# Fitting a helical minibinder to a DUF3037 protein

The site on this bacterial DUF3037 domain-containing protein poses a problem of mixed chemistry. Acidic side chains, nonpolar helix surfaces and loops with exposed backbone all lie within reach of one small binder, which must cover the nonpolar parts while compensating polar groups for the water they lose.

Target sequence: MPAPSSYDYAVIRLVPSVERGECINVGVILYCRTRRFLGVLTQLDSQRVLTLAPDIDLDAIREHLDTLMLISSGDPAVGSLSQLSQPERFHWLVSPRSTIIQISPVHSGLCTDPEAALQHLLKTMVPVTSAQAISSRSEYR

Starting binder, 64 residues: NIYKELFDDLVELAAKSKRVEAIELAREFVKNMAEIAGSEEAFEAFAEADKKFEKLIEEVRARQ

Structure prediction before any mutation:
């Protein structure tokens, strides 16, 4: 059996009113150095978000979350940032922020498959109104 | 200046957006990168990028 690898992760949070501090988890960032894995998955449940913040621009939030995903994968669309190493890109992704998109403290865990760990964390940390919304991503290839 | 290249590329990505709030989120992300880097070069690069973000925001607002 392969030995487990340590990973670091953080939760991406939507904080529509910074002064009130109410938040919804909307994604997970995971870095596993020994398996050379850096990934971001997001789930933006419009029903939950609009209940908390009826006037929020959901499409703008989605565009920003998509940029975080591009940074994690090193996509050429983010230009020179794609040329940085995974730990450097993780450093930028998990940097503390004071905007309506915030990042939790970094936590650690153990895994044998970091992609599966990321998917599991998304499911457990980021609730959705309907479980069927998660399964539709598997057809996108 | 490496920060100038990084920040200009993120400005160019933001330029594709039709949404002021998305451009503002990108602007705040770049500002945070400069603050974490903490160097004079990073702050100078951010000052230049910040002007470009402001111009993009005004252009998008004018279309709305």

The binder's first helix lies against target G79, S80 and L81, and its connecting loop faces target D57, D59 and E63. Its second helix runs past target A60, H64 and I71 toward W92. All structures and binding outcomes described here are computed predictions, not measurements. Each round makes substitutions in the parent, meaning the best design so far.

## Round 1: N32L and A37M

Binder N32 hydrogen-bonds to the backbone of target P96, while A37, further along the second helix, only grazes target W92. Together the substitutions bring a large predicted loss, and the parent stays. The variant has no reliable modelled placement. Leucine cannot make the side-chain hydrogen bond, but the added bulk at position 37 could also be responsible.

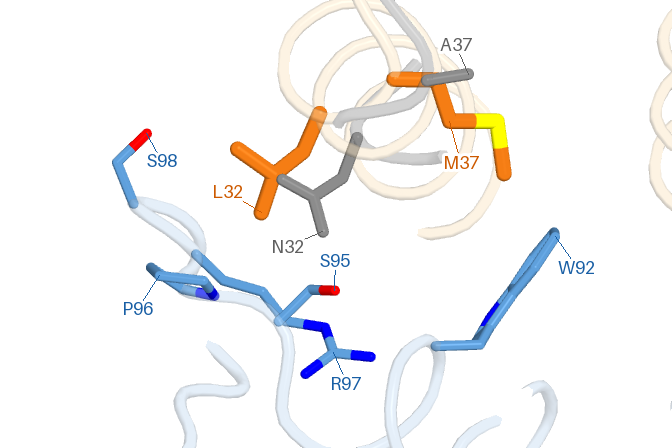
N32L and A37M near target W92 and P96, with old side chains in gray, new ones in orange and target residues in blue. Only one of the repeated predictions is pictured each time, with dashes for its possible hydrogen bonds; the discussion ignores those that don't recur across predictions.

## Round 2: L25M and A37M

Binder L25 nestles among target I61, H64, I100 and I101, and A37 again starts at the fringe of target W92. The predicted effect is negative, so neither substitution is kept. No dependable pose emerges. Methionine may suit the pocket less well than branched leucine, although A37M, shared with the previous round, clouds that reading.

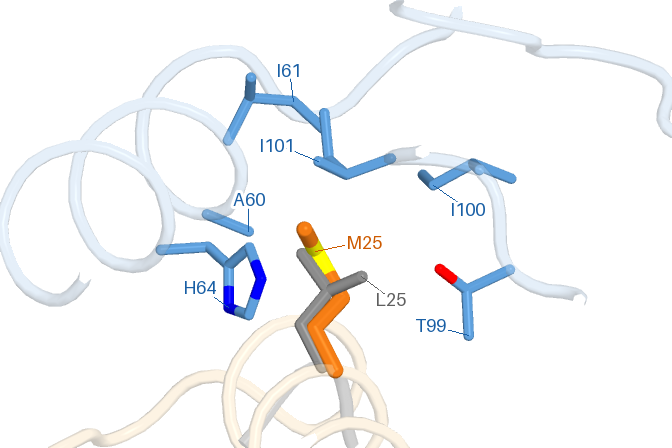
L25M among target I61, H64, I100 and I101.

## Round 3: E5M and D9H

On the binder's first helix, E5 brushes target S80, while D9 rests on target G79 and hydrogen-bonds to the backbone and side chain of S80. A large predicted loss rules out the pair. The variant's placement is uncertain, but histidine probably cannot reproduce the bonds of a compact carboxylate.

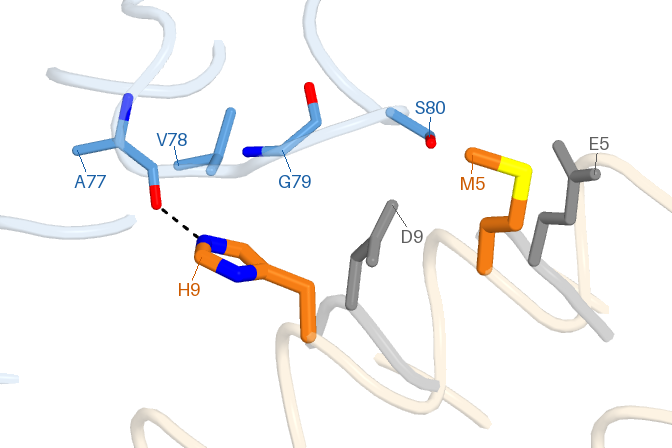
D9H and E5M beside target G79 and S80.

## Round 4: E5Y and F29D

Binder F29 spreads across target H64, L68, I71 and R97, whereas E5 hardly reaches target S80. The result is a predicted loss, leaving the parent in place. Without a trustworthy pose the reason is conjectural, but putting a short, charged side chain against nonpolar surface is usually costly.

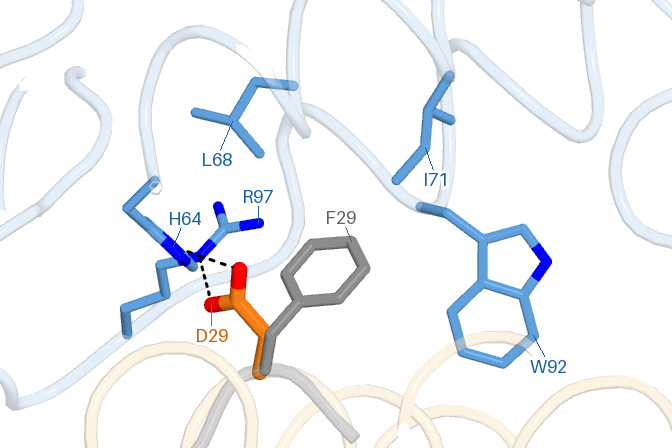
F29D facing target H64, L68, I71 and R97.

## Round 5: E21S and F29M

Binder E21 holds its negative charge close to target D57, and F29 covers the patch around target L68 and I71. This pair yields a large predicted gain and becomes the parent.

S21 now sits against D57, while M29 keeps target H64 and I71 but gives up L68 and R97. Elsewhere, the backbone of binder L6 bonds to target S80, and binder L13 meets target V78. Relief of charge repulsion is a plausible explanation, though neither substitution is tested alone.

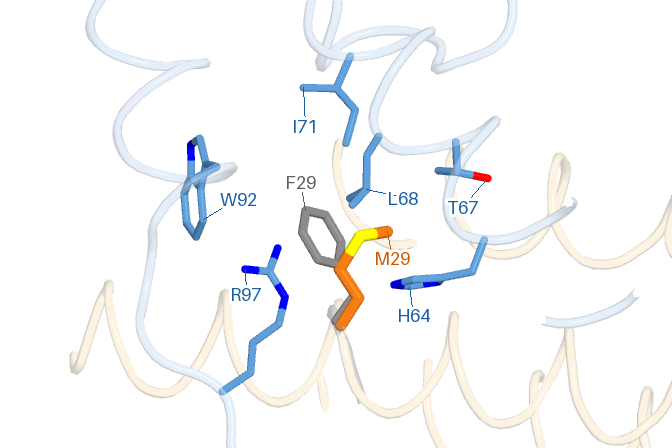
F29M beside target H64, L68, I71 and R97.

## Round 6: L6M and A26L

Binder L6 lies against target S80 and L81, with its backbone bonded to S80, and A26 just reaches target H64. The predicted effect is positive, and both substitutions are carried forward.

M6 retains the backbone bond and the L81 contact, while L26 only skims target H64 and T67. Binder L10 takes over from L13 at target V78, and binder M33 gains L81. The benefit may come from this broader adjustment of nonpolar packing.

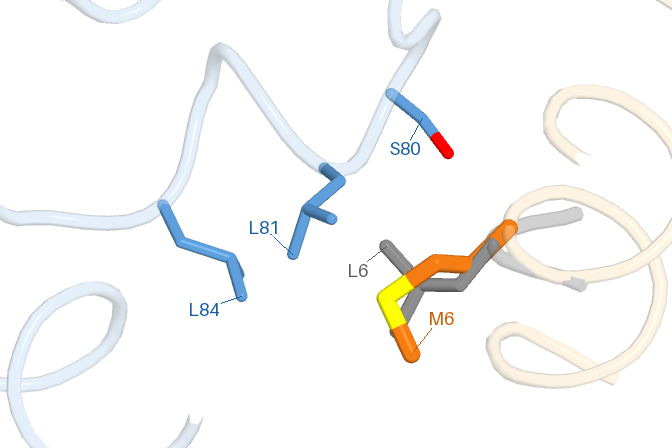
L6M next to target S80, L81 and L84.

## Round 7: N32S and I36A

In this parent, binder N32 leans on target R97, and I36 on target W92 and S95. Shortening both leaves predicted binding about the same, and the parent is retained. S32 makes only glancing contact with target S95, P96 and R97, but A36 still meets W92. This end of the helix apparently needs little bulk.

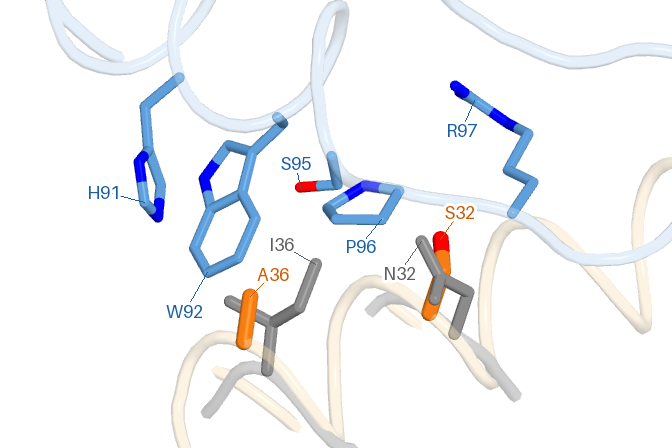
I36A and N32S near target W92, S95 and R97.

## Round 8: E12K and L26Q

Binder E12 has no lasting partner on the target, and L26 lightly touches target H64 and T67. The predicted effect is neutral, so neither substitution is adopted. K12 also stays clear of the target, while Q26 hydrogen-bonds to T67. The new bond may merely repay the cost of stripping water from the amide.

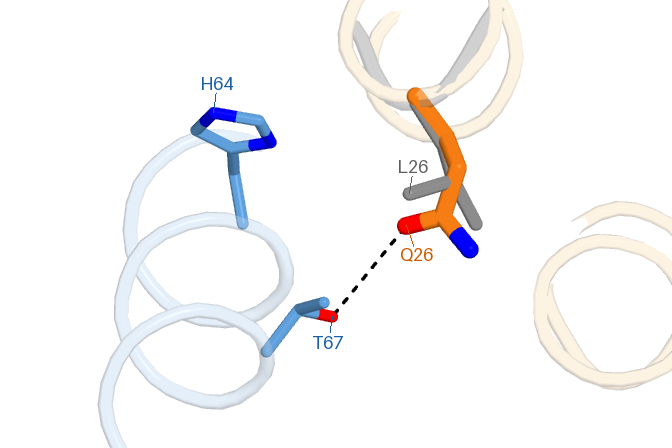
L26Q beside target H64 and T67.

## Round 9: L10F and E28S

Binder L10 fits against target V78 and L81, and E28 against target T99. The variant is set aside with a predicted loss. S28 keeps T99, while F10 holds L81 and trades V78 for target I71. Binder M6 loses its backbone bond to target S80 and binder M33 leaves L81, suggesting that the larger ring disturbs its neighbours.

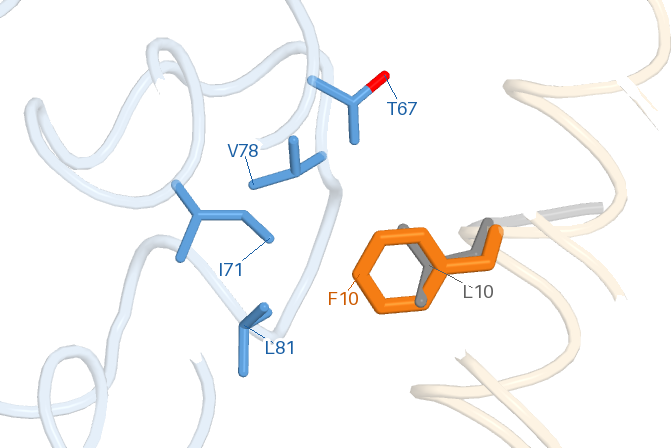
L10F among target I71, V78 and L81.

## Round 10: E5D and A22R

Binder E5 now rests on target S80, and the methyl group of A22 tucks against target A60 and E63. The predicted effect is strongly negative, and the parent stands.

R22 forms a salt bridge with E63 and a hydrogen bond to target T67, but leaves A60. D5 scarcely reaches S80, binder S17 loses its bond to E63, and binder L10 parts from target V78 and L81. Accommodating arginine may cost more than its new polar contacts return.

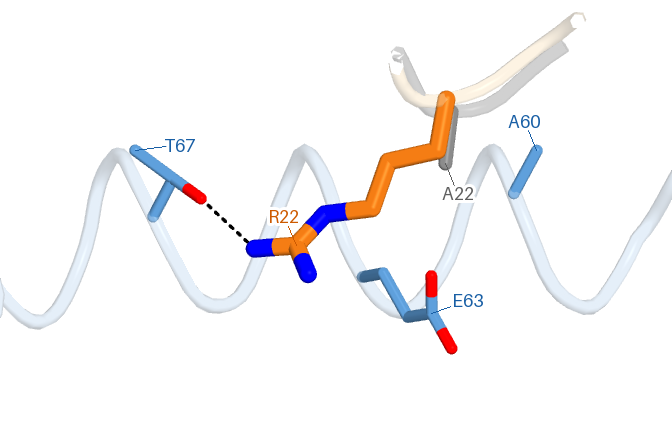
A22R facing target A60, E63 and T67.

## Round 11: M6I and N32D

Binder M6 touches target L81 and bonds through its backbone to target S80, while N32 lies against target R97. Predicted binding is essentially unchanged, as is the choice of parent. I6 contacts target S80, L81 and W92 without the backbone bond, and D32 adds hydrogen bonds to target S98. Losses elsewhere, including binder L25's contact with target I100, may offset these additions.

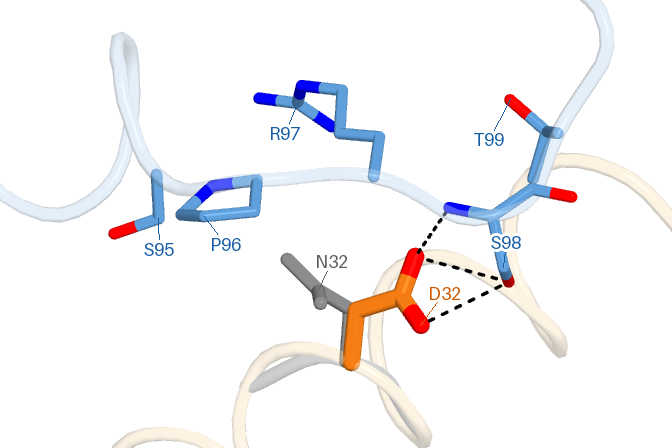
N32D beside target R97 and S98.

## Round 12: M6Y and S17Y

Binder M6 sits at target S80 and L81, and loop residue S17 hydrogen-bonds to target E63. The tyrosines produce a large predicted loss and are discarded.

Y6 reaches target S80, L81, L84 and W92, while Y17 lies on E63 and bonds to target T67 instead. Binder I36 loses W92. One or both rings may be too bulky to let the helices settle as before.

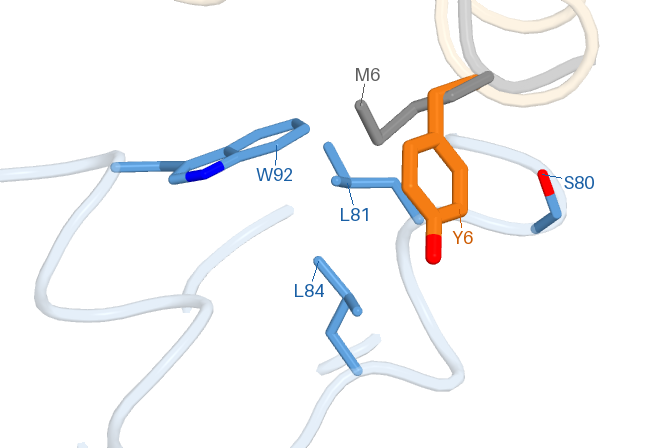
M6Y among target S80, L81, L84 and W92.

## Round 13: E5D and L10V

Both substitutions shorten binder side chains: E5, which meets target S80, and L10, which meets target V78 and L81. A predicted loss follows, and the parent remains. D5 only brushes S80, and V10 is left with a faint contact to L81. Taken with the phenylalanine variant, this suggests that position 10 prefers leucine's intermediate size.

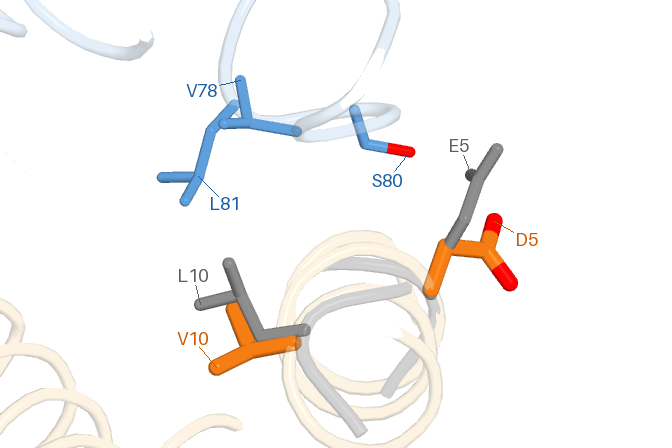
L10V and E5D near target V78, S80 and L81.

## Round 14: L26Y and M29Q

Binder L26 skims target H64 and T67, while M29 presses against target H64 and I71. The pair incurs a large predicted loss and goes no further.

The binder shifts on the target. Y26 meets H64 and bonds to T67, Q29 turns to target R97, and binder M6 loses target S80 and L81. Like aspartate earlier, glutamine may be too polar for position 29, though the tyrosine could also drive the shift.

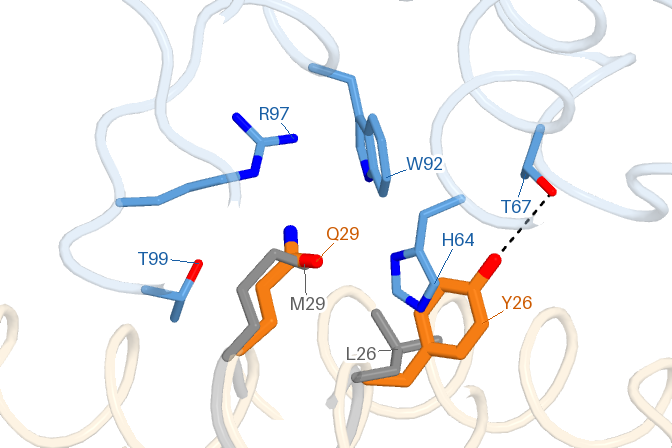
M29Q and L26Y near target H64, T67 and R97, with the old binder laid onto the new pose.

## Round 15: R19K and N32D

Binder R19 forms salt bridges with target D57 and D59, and N32 contacts target R97. There is no appreciable predicted change, so the parent is kept. K19 pairs with D57 alone, and D32 again bonds to target S98. Since N32D also appears in an earlier neutral pair, either positive side chain seems adequate at position 19.

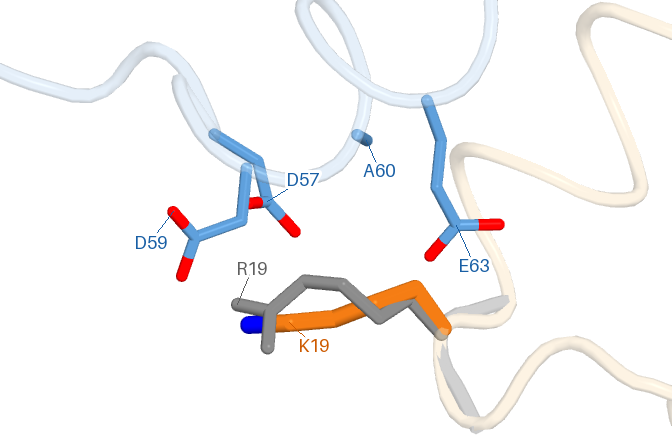
R19K facing target D57 and D59.

## Round 16: E5K and M29F

Binder E5 lies on target S80, and M29, here returned to its starting identity, contacts target H64 and I71. The outcome is a predicted gain, making this variant the parent.

F29 recovers target L68 and R97 while keeping H64 and I71, whereas K5 only grazes S80. Wider coverage by the ring is the likely benefit, although the charge reversal may contribute. If the ring is responsible, the gain in round 5 probably owes more to E21S than to F29M.

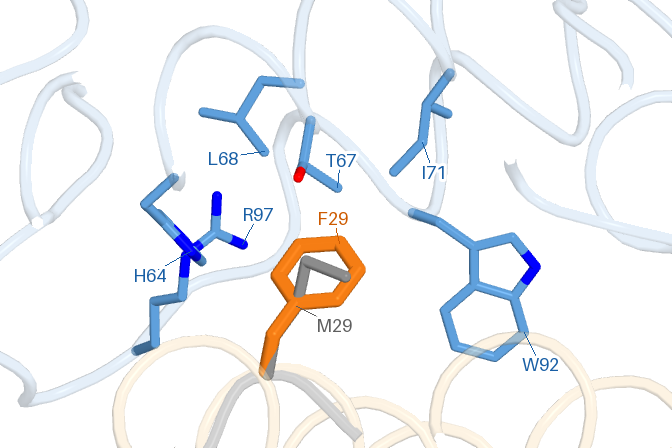
M29F against target H64, L68, I71 and R97.

## Round 17: L26K and F29M

Binder L26 is in loose contact with target H64 and T67, and F29 spans target H64, L68, I71 and R97. The predicted effect is sharply negative, and the parent holds. No reliable pose is found. Because earlier parents accommodate M29, suspicion falls mainly on lysine, whose charge may be hard to house so near the nonpolar core.

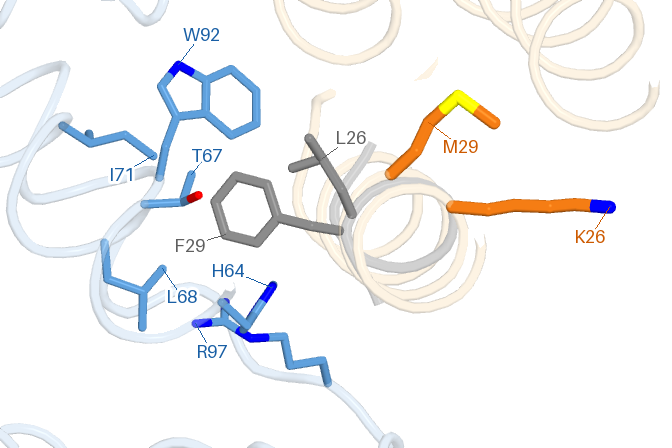
F29M and L26K near target H64, T67 and I71, with the variant laid onto the earlier design's pose.

## Round 18: D9Q and A22N

Binder D9 touches target G79 and hydrogen-bonds to target S80, while A22 fits against target A60 and E63. With a large predicted loss, these substitutions are dropped. The variant cannot be placed with confidence. Disrupted bonds at position 9 and crowding at position 22 would each agree with earlier rounds.

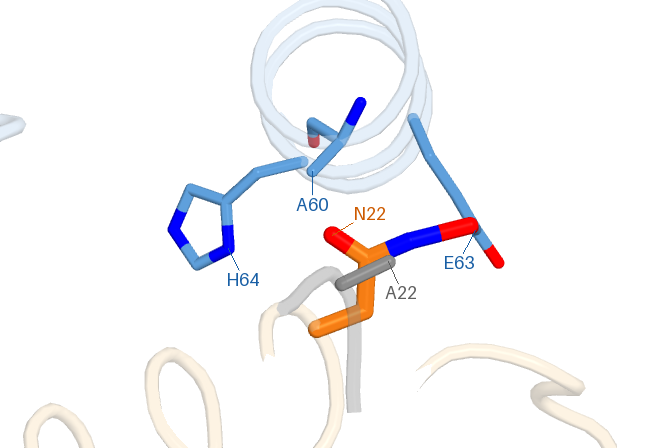
A22N beside target A60, E63 and H64.

## The resulting design

The best design is the variant from round 16, which carries E5K, L6M, E21S and A26L relative to the start. It shows a large predicted gain over the starting binder, and its interface is modelled with confidence.

Final sequence: NIYKKMFDDLVELAAKSKRVSAIELLREFVKNMAEIAGSEEAFEAFAEADKKFEKLIEEVRARQ

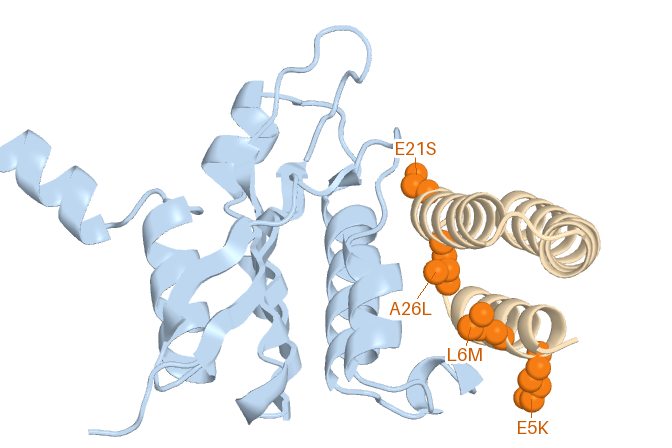
The whole final complex, with the target in pale blue, the binder in pale orange and side chains that differ from the start as orange spheres.

## What this target wants from a binder

The predictions favor a nonpolar core on the binder's second helix: leucine at 25 against target A60, I61, H64 and I100, and phenylalanine at 29 across target H64, L68, I71 and R97, with methionine a workable alternative at 29. Target L81 is covered by binder M33, leucine at 10 and a medium-sized nonpolar side chain at 6, such as methionine or isoleucine.

Around that core, they favor aspartate at binder position 9 for target S80, serine at 17 for target E63, and arginine or lysine at 19 for target D57. A small, uncharged residue suits position 21, and alanine suits the close approach at 22. Positions 12, 32 and 36 allow some latitude, and 26 accepts leucine or glutamine.

Because substitutions come in pairs, the warnings for individual positions are inferences. The predictions argue against negative charge at binder position 21, lysine at 26, polar residues at 29, replacing D9, shortening L10, enlarging A22, and aromatic rings at 6, 10 or 17. They favor preserving the fit of both helices over adding a hydrogen bond or salt bridge that disturbs it.